Researcher: The target is a DUF2190 domain-containing protein from Lentisphaeria: MQARYIQRGESIDFLPDRDIAAGEIVIRNGLIGVARIPVKKGTLGSLALSGVFDVTKPVRCAFSVGAAVYWDTVRQSAVTSGEVLLGLAAESSKLNDSHVRVILNSGGITINNNEATLNWQTIN

The starting antibody Fv, numbered sequentially along each chain, is: VH: EVKLEESGGGLVQPGGSMKLSCVASGFTFSDYFMNWVRQSPEKGLEWVAEILNKPNGYGTHYAESVKGRFTISRDDSKSSVYLQMNNLRPEDTGIYYCTREIDGKFDYWGQGTLVTVSA VL: DIVLTQSPASLAVSLGQRATISCRASESVRLDKFLYLNWFQQKPGQPPKLLIYSAKILASGVPARFSGSGSGTDFSLNIHPMEEDDIAMYFCQQTLEYPLTFGGGTKLEIK

The predicted pose of the binder on its target:
Amino acid sequence: MQARYIQRGESIDFLPDRDIAAGEIVIRNGLIGVARIPVKKGTLGSLALSGVFDVTKPVRCAFSVGAAVYWDTVRQSAVTSGEVLLGLAAESSKLNDSHVRVILNSGGITINNNEATLNWQTIN
Amino acid sequence: EVKLEESGGGLVQPGGSMKLSCVASGFTFSDYFMNWVRQSPEKGLEWVAEILNKPNGYGTHYAESVKGRFTISRDDSKSSVYLQMNNLRPEDTGIYYCTREIDGKFDYWGQGTLVTVSA
Amino acid sequence: DIVLTQSPASLAVSLGQRATISCRASESVRLDKFLYLNWFQQKPGQPPKLLIYSAKILASGVPARFSGSGSGTDFSLNIHPMEEDDIAMYFCQQTLEYPLTFGGGTKLEIK
Repeated sequence: MQARYIQRGESIDFLPDRDIAAGEIVIRNGLIGVARIPVKKGTLGSLALSGVFDVTKPVRCAFSVGAAVYWDTVRQSAVTSGEVLLGLAAESSKLNDSHVRVILNSGGITINNNEATLNWQTIN
Repeated sequence: EVKLEESGGGLVQPGGSMKLSCVASGFTFSDYFMNWVRQSPEKGLEWVAEILNKPNGYGTHYAESVKGRFTISRDDSKSSVYLQMNNLRPEDTGIYYCTREIDGKFDYWGQGTLVTVSA
Repeated sequence: DIVLTQSPASLAVSLGQRATISCRASESVRLDKFLYLNWFQQKPGQPPKLLIYSAKILASGVPARFSGSGSGTDFSLNIHPMEEDDIAMYFCQQTLEYPLTFGGGTKLEIK
């Protein structure tokens, strides 16, 4: 048997090394998830890996529907470019909106071998 | 490496016209908003104009002092932004910088081109 | 228009000491949790260089001796320890509202 079904993969367990707030975006070695409820340090919690979320953004950032939405770990906001891809914008947003609606972990992969860029991580 | 190179500045009489160009390289130009900012000893740094990227409809914004006289434009196929300046006044004198903007960060500026409006 | 007033206009600081530059906005440049204030350094004959964005976040490649603080209308740029390379003009900028505006600048020198 090369693969065995374990679970649906909409959420995963994680054991945080600090308190995690409800709605916090958590990055684990290239996995990006949202803690939908608070999780205390050292207790087993759950990270959502899928779903549609309203993600905070600064003014002067706007997205068309289907645009790539990145996470700025320093600013703690959605941004139009970066290294941490959250997913695709589910709806258009305007420059002065306070949030962008994101389909978490949507959009594909990035391939660094002379092909057109796809919006997901390559498996190495 | 990121480069922004302004050109087209010089001496012009009041009421005259001039077109500035800025050629970009080393980054995906079409992702960025582009801005013109000018500098003079009397007024310091003064934002002049902005043009948004294609997803934002190439929207434009102007400082009140230049509205109706200046036109910002861009050509993404040439990685270039332009400033058409008409009906120039002595107070338009200064160094004009091209600067890129992403998510509110003005993280790279060209060297500037001098515009002198004098009789 | 949001007016940015910098003080002092000129500042002389001994090497190794702390330089503090103030920027006061006529209206708050905070919206929600975000602060819309940038700091720039400009040396003679050069364009401005981004030092700090969002009031407190160092731009890439900027030394840790630079820091920013503030919370709406009152902002500070701190340089500690002062080095010879820090002799320059410093400008704040707000990006919350059009027209985008800059402070009048602060000239920093060695005492």

Modeller: All structures and binding effects here are predicted from modelled interfaces, not measured.

Researcher: Take H:p.Glu50Lys + L:p.Asp32Thr. Heavy-chain H:Glu50 forms a salt bridge with target Arg60, and light-chain L:Asp32 grazes target Ser98. Would this tighten or loosen the predicted grip?

Modeller: Loosen it greatly, leaving no reliable pose. Lysine probably repels Arg60 (unprefixed residues are the target's), though the paired mutations can't be separated. The starting design remains the baseline.

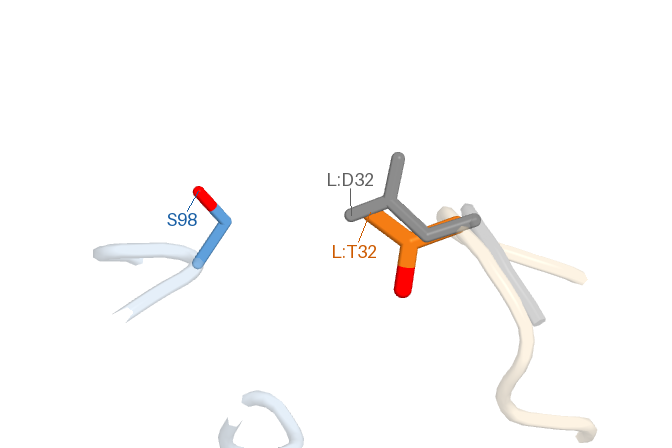
L:p.Asp32Thr near Ser98, with the old side chain gray, the new one orange and the target blue. Only one of the repeated predictions is pictured each time, with dashes for its possible hydrogen bonds; some don't hold up in repeat predictions, and the text doesn't count them.

Researcher: H:Gly104 brushes Arg60, and L:Phe34 rests against Lys57, Pro58 and Ser77. Does H:p.Gly104Ser + L:p.Phe34Tyr weaken the interaction?

Modeller: Yes, in the prediction, and the pose becomes uncertain. Tyrosine's extra hydroxyl may fit poorly, but no contacts are available to confirm that.

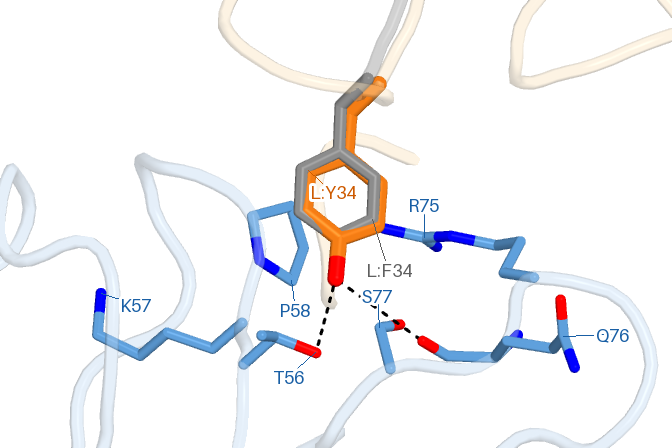
L:p.Phe34Tyr beside Lys57, Pro58 and Ser77.

Researcher: At the same positions, is H:p.Gly104Asn + L:p.Phe34Leu expected to enhance or reduce affinity?

Modeller: Expected to enhance it. In CDR-H3, H:Asn104 hydrogen-bonds to Arg75 and the Val59 backbone, while L:Leu34 in CDR-L1 lies against Thr56, Pro58 and Ser77. The amide plausibly supplies bonds that glycine cannot, though either mutation could be responsible. Both enter the baseline.

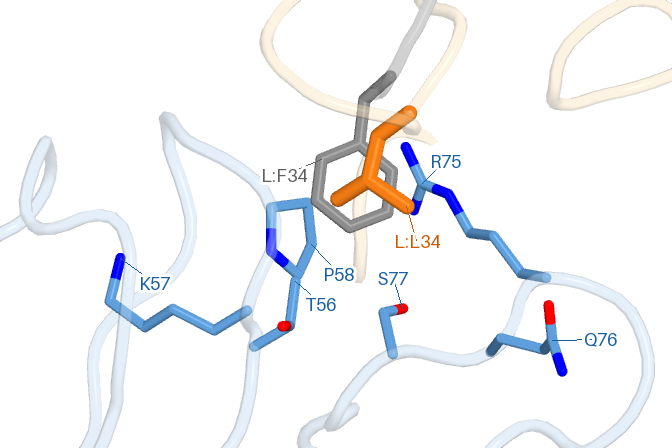
L:p.Phe34Leu among Thr56, Lys57, Pro58 and Ser77.

Researcher: L:Leu35 skims Arg75, and L:Ile57 in CDR-L2 leans on Val74 and Arg75. Would you expect L:p.Leu35Phe + L:p.Ile57Tyr to destabilise the complex?

Modeller: Yes, it is likely destabilised. L:Tyr57 keeps that packing and adds a hydrogen bond to the Val74 backbone, but L:Phe35 makes no lasting contact. H:Asn104 switches from Arg75 to Arg60, and H:Asp103 loses a bond to the Ser81 backbone. The larger rings may unsettle neighbouring loops.

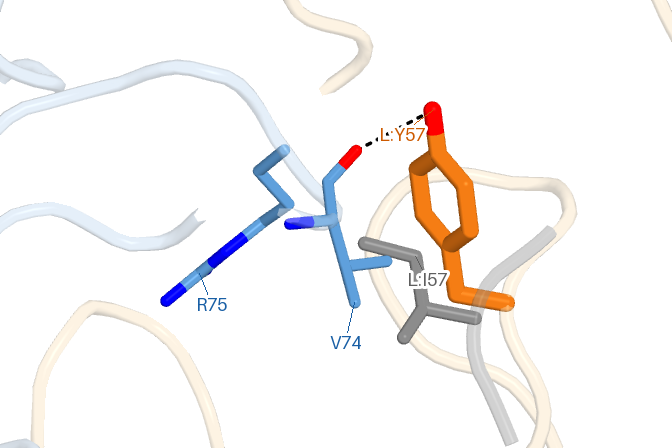
L:p.Ile57Tyr beside Val74 and Arg75.

Researcher: H:Asp103 hydrogen-bonds with Arg75, Thr80 and Ser81 and contacts Val79. L:Tyr36 covers Pro58 and Val59, bonding to the latter's backbone. What would you expect from H:p.Asp103Ser + L:p.Tyr36Leu?

Modeller: Expect much weaker binding, with no dependable pose. Serine is shorter than aspartate and leucine lacks the hydroxyl, so two polar anchors probably go at once. The baseline stands.

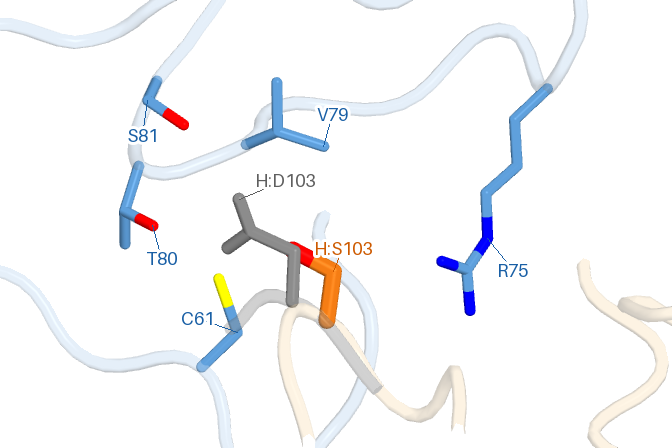
H:p.Asp103Ser near Arg75, Val79, Thr80 and Ser81.

Researcher: I'm planning L:p.Asp32Gly + L:p.Leu34Phe, removing the side chain near Ser98 and restoring the ring at Pro58 and Ser77. What happens to binding?

Modeller: Predicted binding decreases. L:Gly32 has no stable contact, although L:Phe34 reaches Lys57, Pro58, Arg75 and Ser77, and L:Lys33 regains Gln76. These contacts don't explain the decline. Glycine may loosen the loop, or leucine may simply fit better.

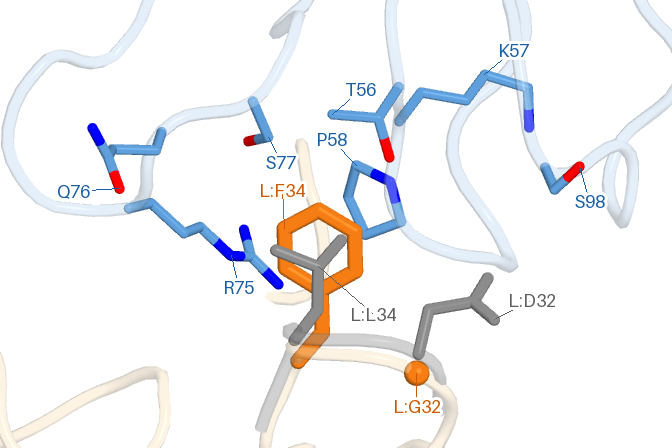
L:p.Leu34Phe and L:p.Asp32Gly near Lys57, Pro58, Ser77 and Ser98.

Researcher: L:Ile57 meets Val74 and Arg75, and L:Leu100 in CDR-L3 flanks Arg60. Would L:p.Ile57Leu + L:p.Leu100Ile tighten or loosen the grip?

Modeller: Loosen it, the model says. Both keep their partners, and only the H:Asp103 bond to Ser81 disappears. Side-chain branching may matter, but the contacts reveal little.

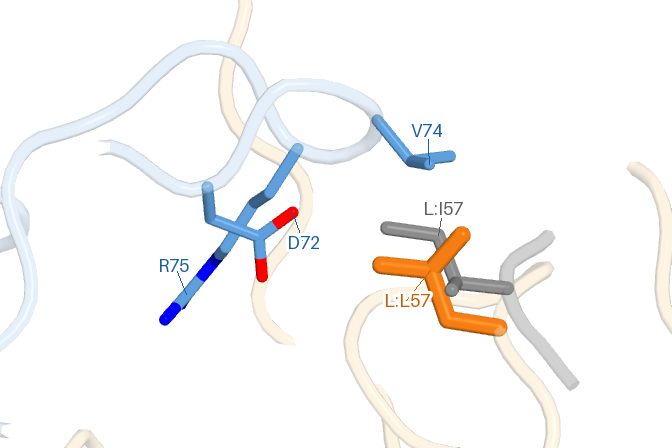
L:p.Ile57Leu near Asp72, Val74 and Arg75.

Researcher: H:Ile102 only brushes Thr80 and Ser81, as L:Asp32 does Ser98. Does H:p.Ile102Leu + L:p.Asp32Tyr weaken the interaction?

Modeller: Yes, it is predicted to. L:Tyr32 now presses on Ser98, while H:Leu102 stays peripheral. H:Asn104 and L:Ser54 lose contacts with Arg75, and positively charged H:Lys105 approaches it. That less hospitable setting may outweigh the added packing.

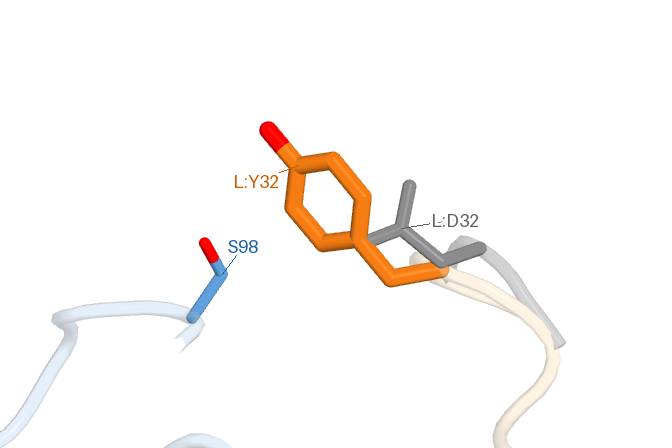
L:p.Asp32Tyr beside Ser98.

Researcher: Is L:p.Asp32Gln + L:p.Tyr36Met expected to enhance or reduce affinity? It replaces the aspartate near Ser98 and the tyrosine over Pro58 and Val59.

Modeller: Expected to reduce it. L:Gln32 merely skims Thr56, Ser98 and His99. L:Met36 retains Pro58 but loses Val59, including the backbone hydrogen bond. L:Leu31 moves against both, yet presumably cannot substitute for a hydroxyl. The baseline is unchanged.

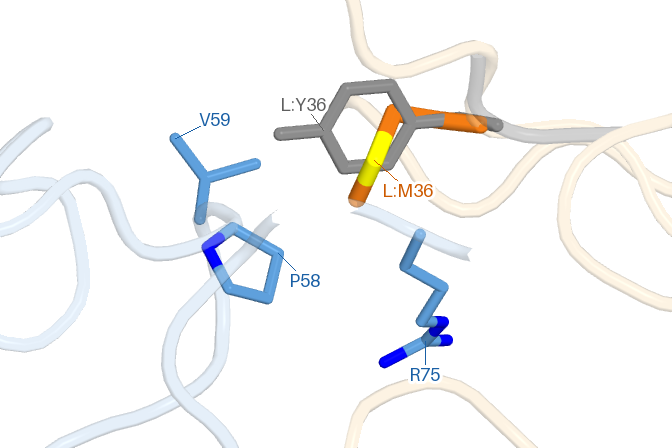
L:p.Tyr36Met beside Pro58, Val59 and Arg75.

Researcher: H:Asn56 in CDR-H2 grazes Ala62 and Leu95, and L:Ser54 in CDR-L2 hydrogen-bonds to Arg75. Would you expect H:p.Asn56Ser + L:p.Ser54Asp to destabilise the complex?

Modeller: No, it is likely stabilised. L:Asp54 forms a salt bridge with Arg75, while H:Ser56 only brushes Ala62. Charge pairing is a plausible reason, though it isn't isolated. The H:Asp103 bond to Ser81 goes here too, so it seems dispensable. This becomes the baseline.

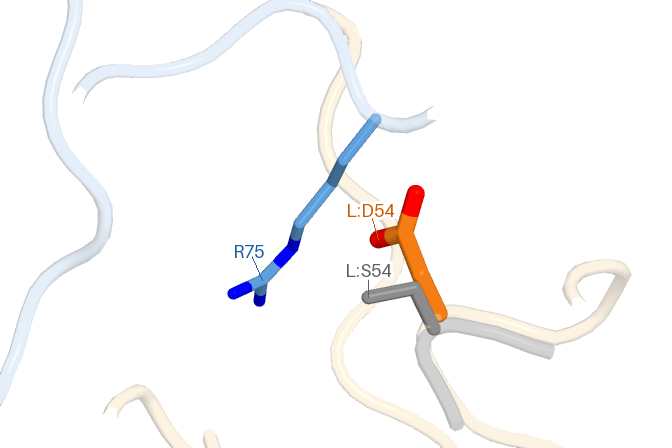
L:p.Ser54Asp beside Arg75.

Researcher: With L:Tyr36 holding Pro58 and Val59, and L:Asp54 paired with Arg75, what would you expect from L:p.Tyr36Glu + L:p.Asp54Leu?

Modeller: Expect far weaker binding, and no trustworthy pose. Glutamate probably suits that nonpolar patch badly, and leucine offers Arg75 no polar partner. Neither is kept.

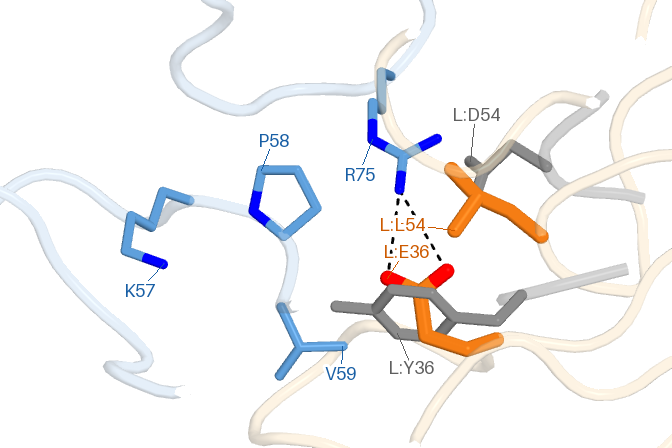
L:p.Tyr36Glu and L:p.Asp54Leu near Pro58, Val59 and Arg75.

Researcher: I'm planning H:p.Lys105Leu + L:p.Tyr98Glu. H:Lys105 has no persistent contact, and L:Tyr98 in CDR-L3 lies against Arg60 and hydrogen-bonds to it. What happens to binding?

Modeller: Predicted binding increases. L:Glu98 forms a salt bridge with Arg60, and H:Leu105 settles against Arg75. H:Asn104 gives up Arg75 to rest on Arg60, and L:Asp32 gains a hydrogen bond to Thr56. Removing a positive charge and adding a negative one probably suits both arginines. The baseline takes both mutations.

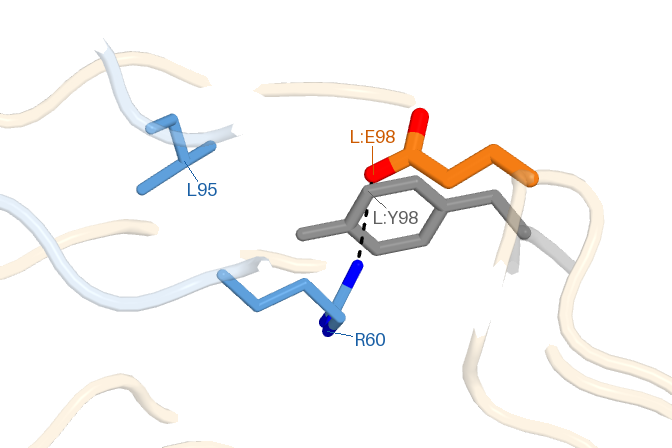
L:p.Tyr98Glu near Arg60 and Leu95.

Researcher: H:Phe33 in CDR-H1 sits on Leu95, and H:Glu50 in CDR-H2 still pairs with Arg60. Would H:p.Phe33Met + H:p.Glu50Val tighten or loosen the grip?

Modeller: Neither, likely, so the baseline stays. H:Met33 lies against Arg60 instead, which H:Val50 hardly reaches. With H:Glu101 and L:Glu98 also serving that arginine, this salt bridge may be expendable. Losing a charge could be much milder than reversing it.

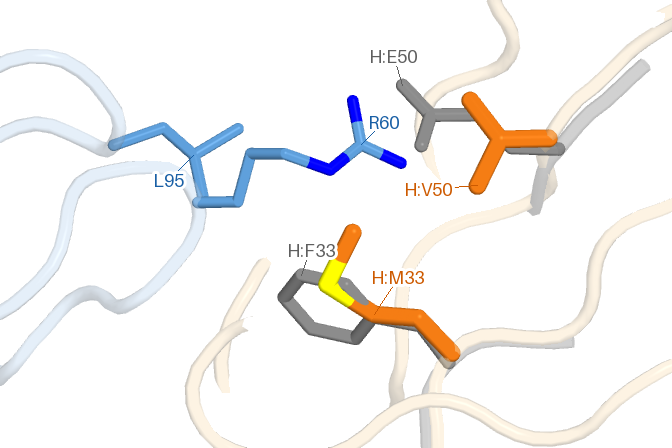
H:p.Phe33Met and H:p.Glu50Val near Arg60 and Leu95.

Researcher: H:p.Glu50Asp + L:p.Asp54Asn alters salt-bridge partners of Arg60 and Arg75, respectively. Does it weaken the interaction?

Modeller: No, the predicted interaction is essentially unaffected, and the baseline holds. H:Asp50 keeps its bridge, and H:Asn35 adds a hydrogen bond to Arg60. L:Asn54 touches Arg75 without pairing charges, so either a neutral polar residue suffices or other contacts compensate.

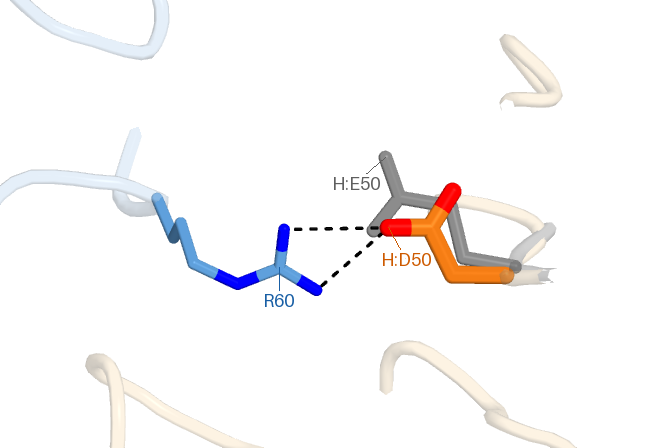
H:p.Glu50Asp beside Arg60.

Researcher: Which design is best overall?

Modeller: The one carrying H:p.Asn56Ser + H:p.Gly104Asn + H:p.Lys105Leu + L:p.Phe34Leu + L:p.Ser54Asp + L:p.Tyr98Glu. It is predicted to bind far better than the start, with a confidently modelled interface: VH: EVKLEESGGGLVQPGGSMKLSCVASGFTFSDYFMNWVRQSPEKGLEWVAEILNKPSGYGTHYAESVKGRFTISRDDSKSSVYLQMNNLRPEDTGIYYCTREIDNLFDYWGQGTLVTVSA VL: DIVLTQSPASLAVSLGQRATISCRASESVRLDKLLYLNWFQQKPGQPPKLLIYDAKILASGVPARFSGSGSGTDFSLNIHPMEEDDIAMYFCQQTLEEPLTFGGGTKLEIK

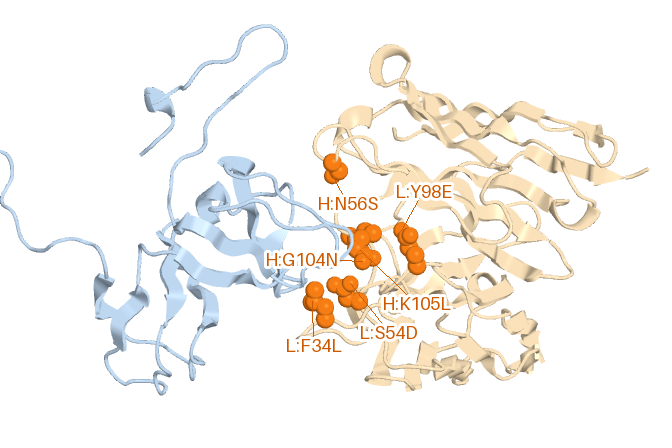
The whole final complex, with the target pale blue, the binder pale orange and side chains that differ from the start as orange spheres.

Researcher: What does this target want from a binder?

Modeller: The predictions favor acidic and nonpolar partners for two loop arginines. Arg60 takes H:Glu50, H:Glu101 and L:Glu98, with L:Leu100 alongside, though H:50 can tolerate valine. Arg75 takes a small polar or acidic residue at L:54, with packing from H:Leu105, L:Tyr53 and L:Ile57.

They also favor hydrogen bonds to exposed backbone: L:Tyr36 and H:Asn104 at Val59, and H:Asp103 at Thr80. L:Leu34 supplies compact packing against Pro58.

They argue against positive charge near either arginine, larger rings at L:35 and L:57, and replacing L:Tyr36 or L:Asp32, which ends up bonding to Thr56 and His99. Every design changing either of those two fares worse, but mutations always come in pairs, so individual preferences remain inferences.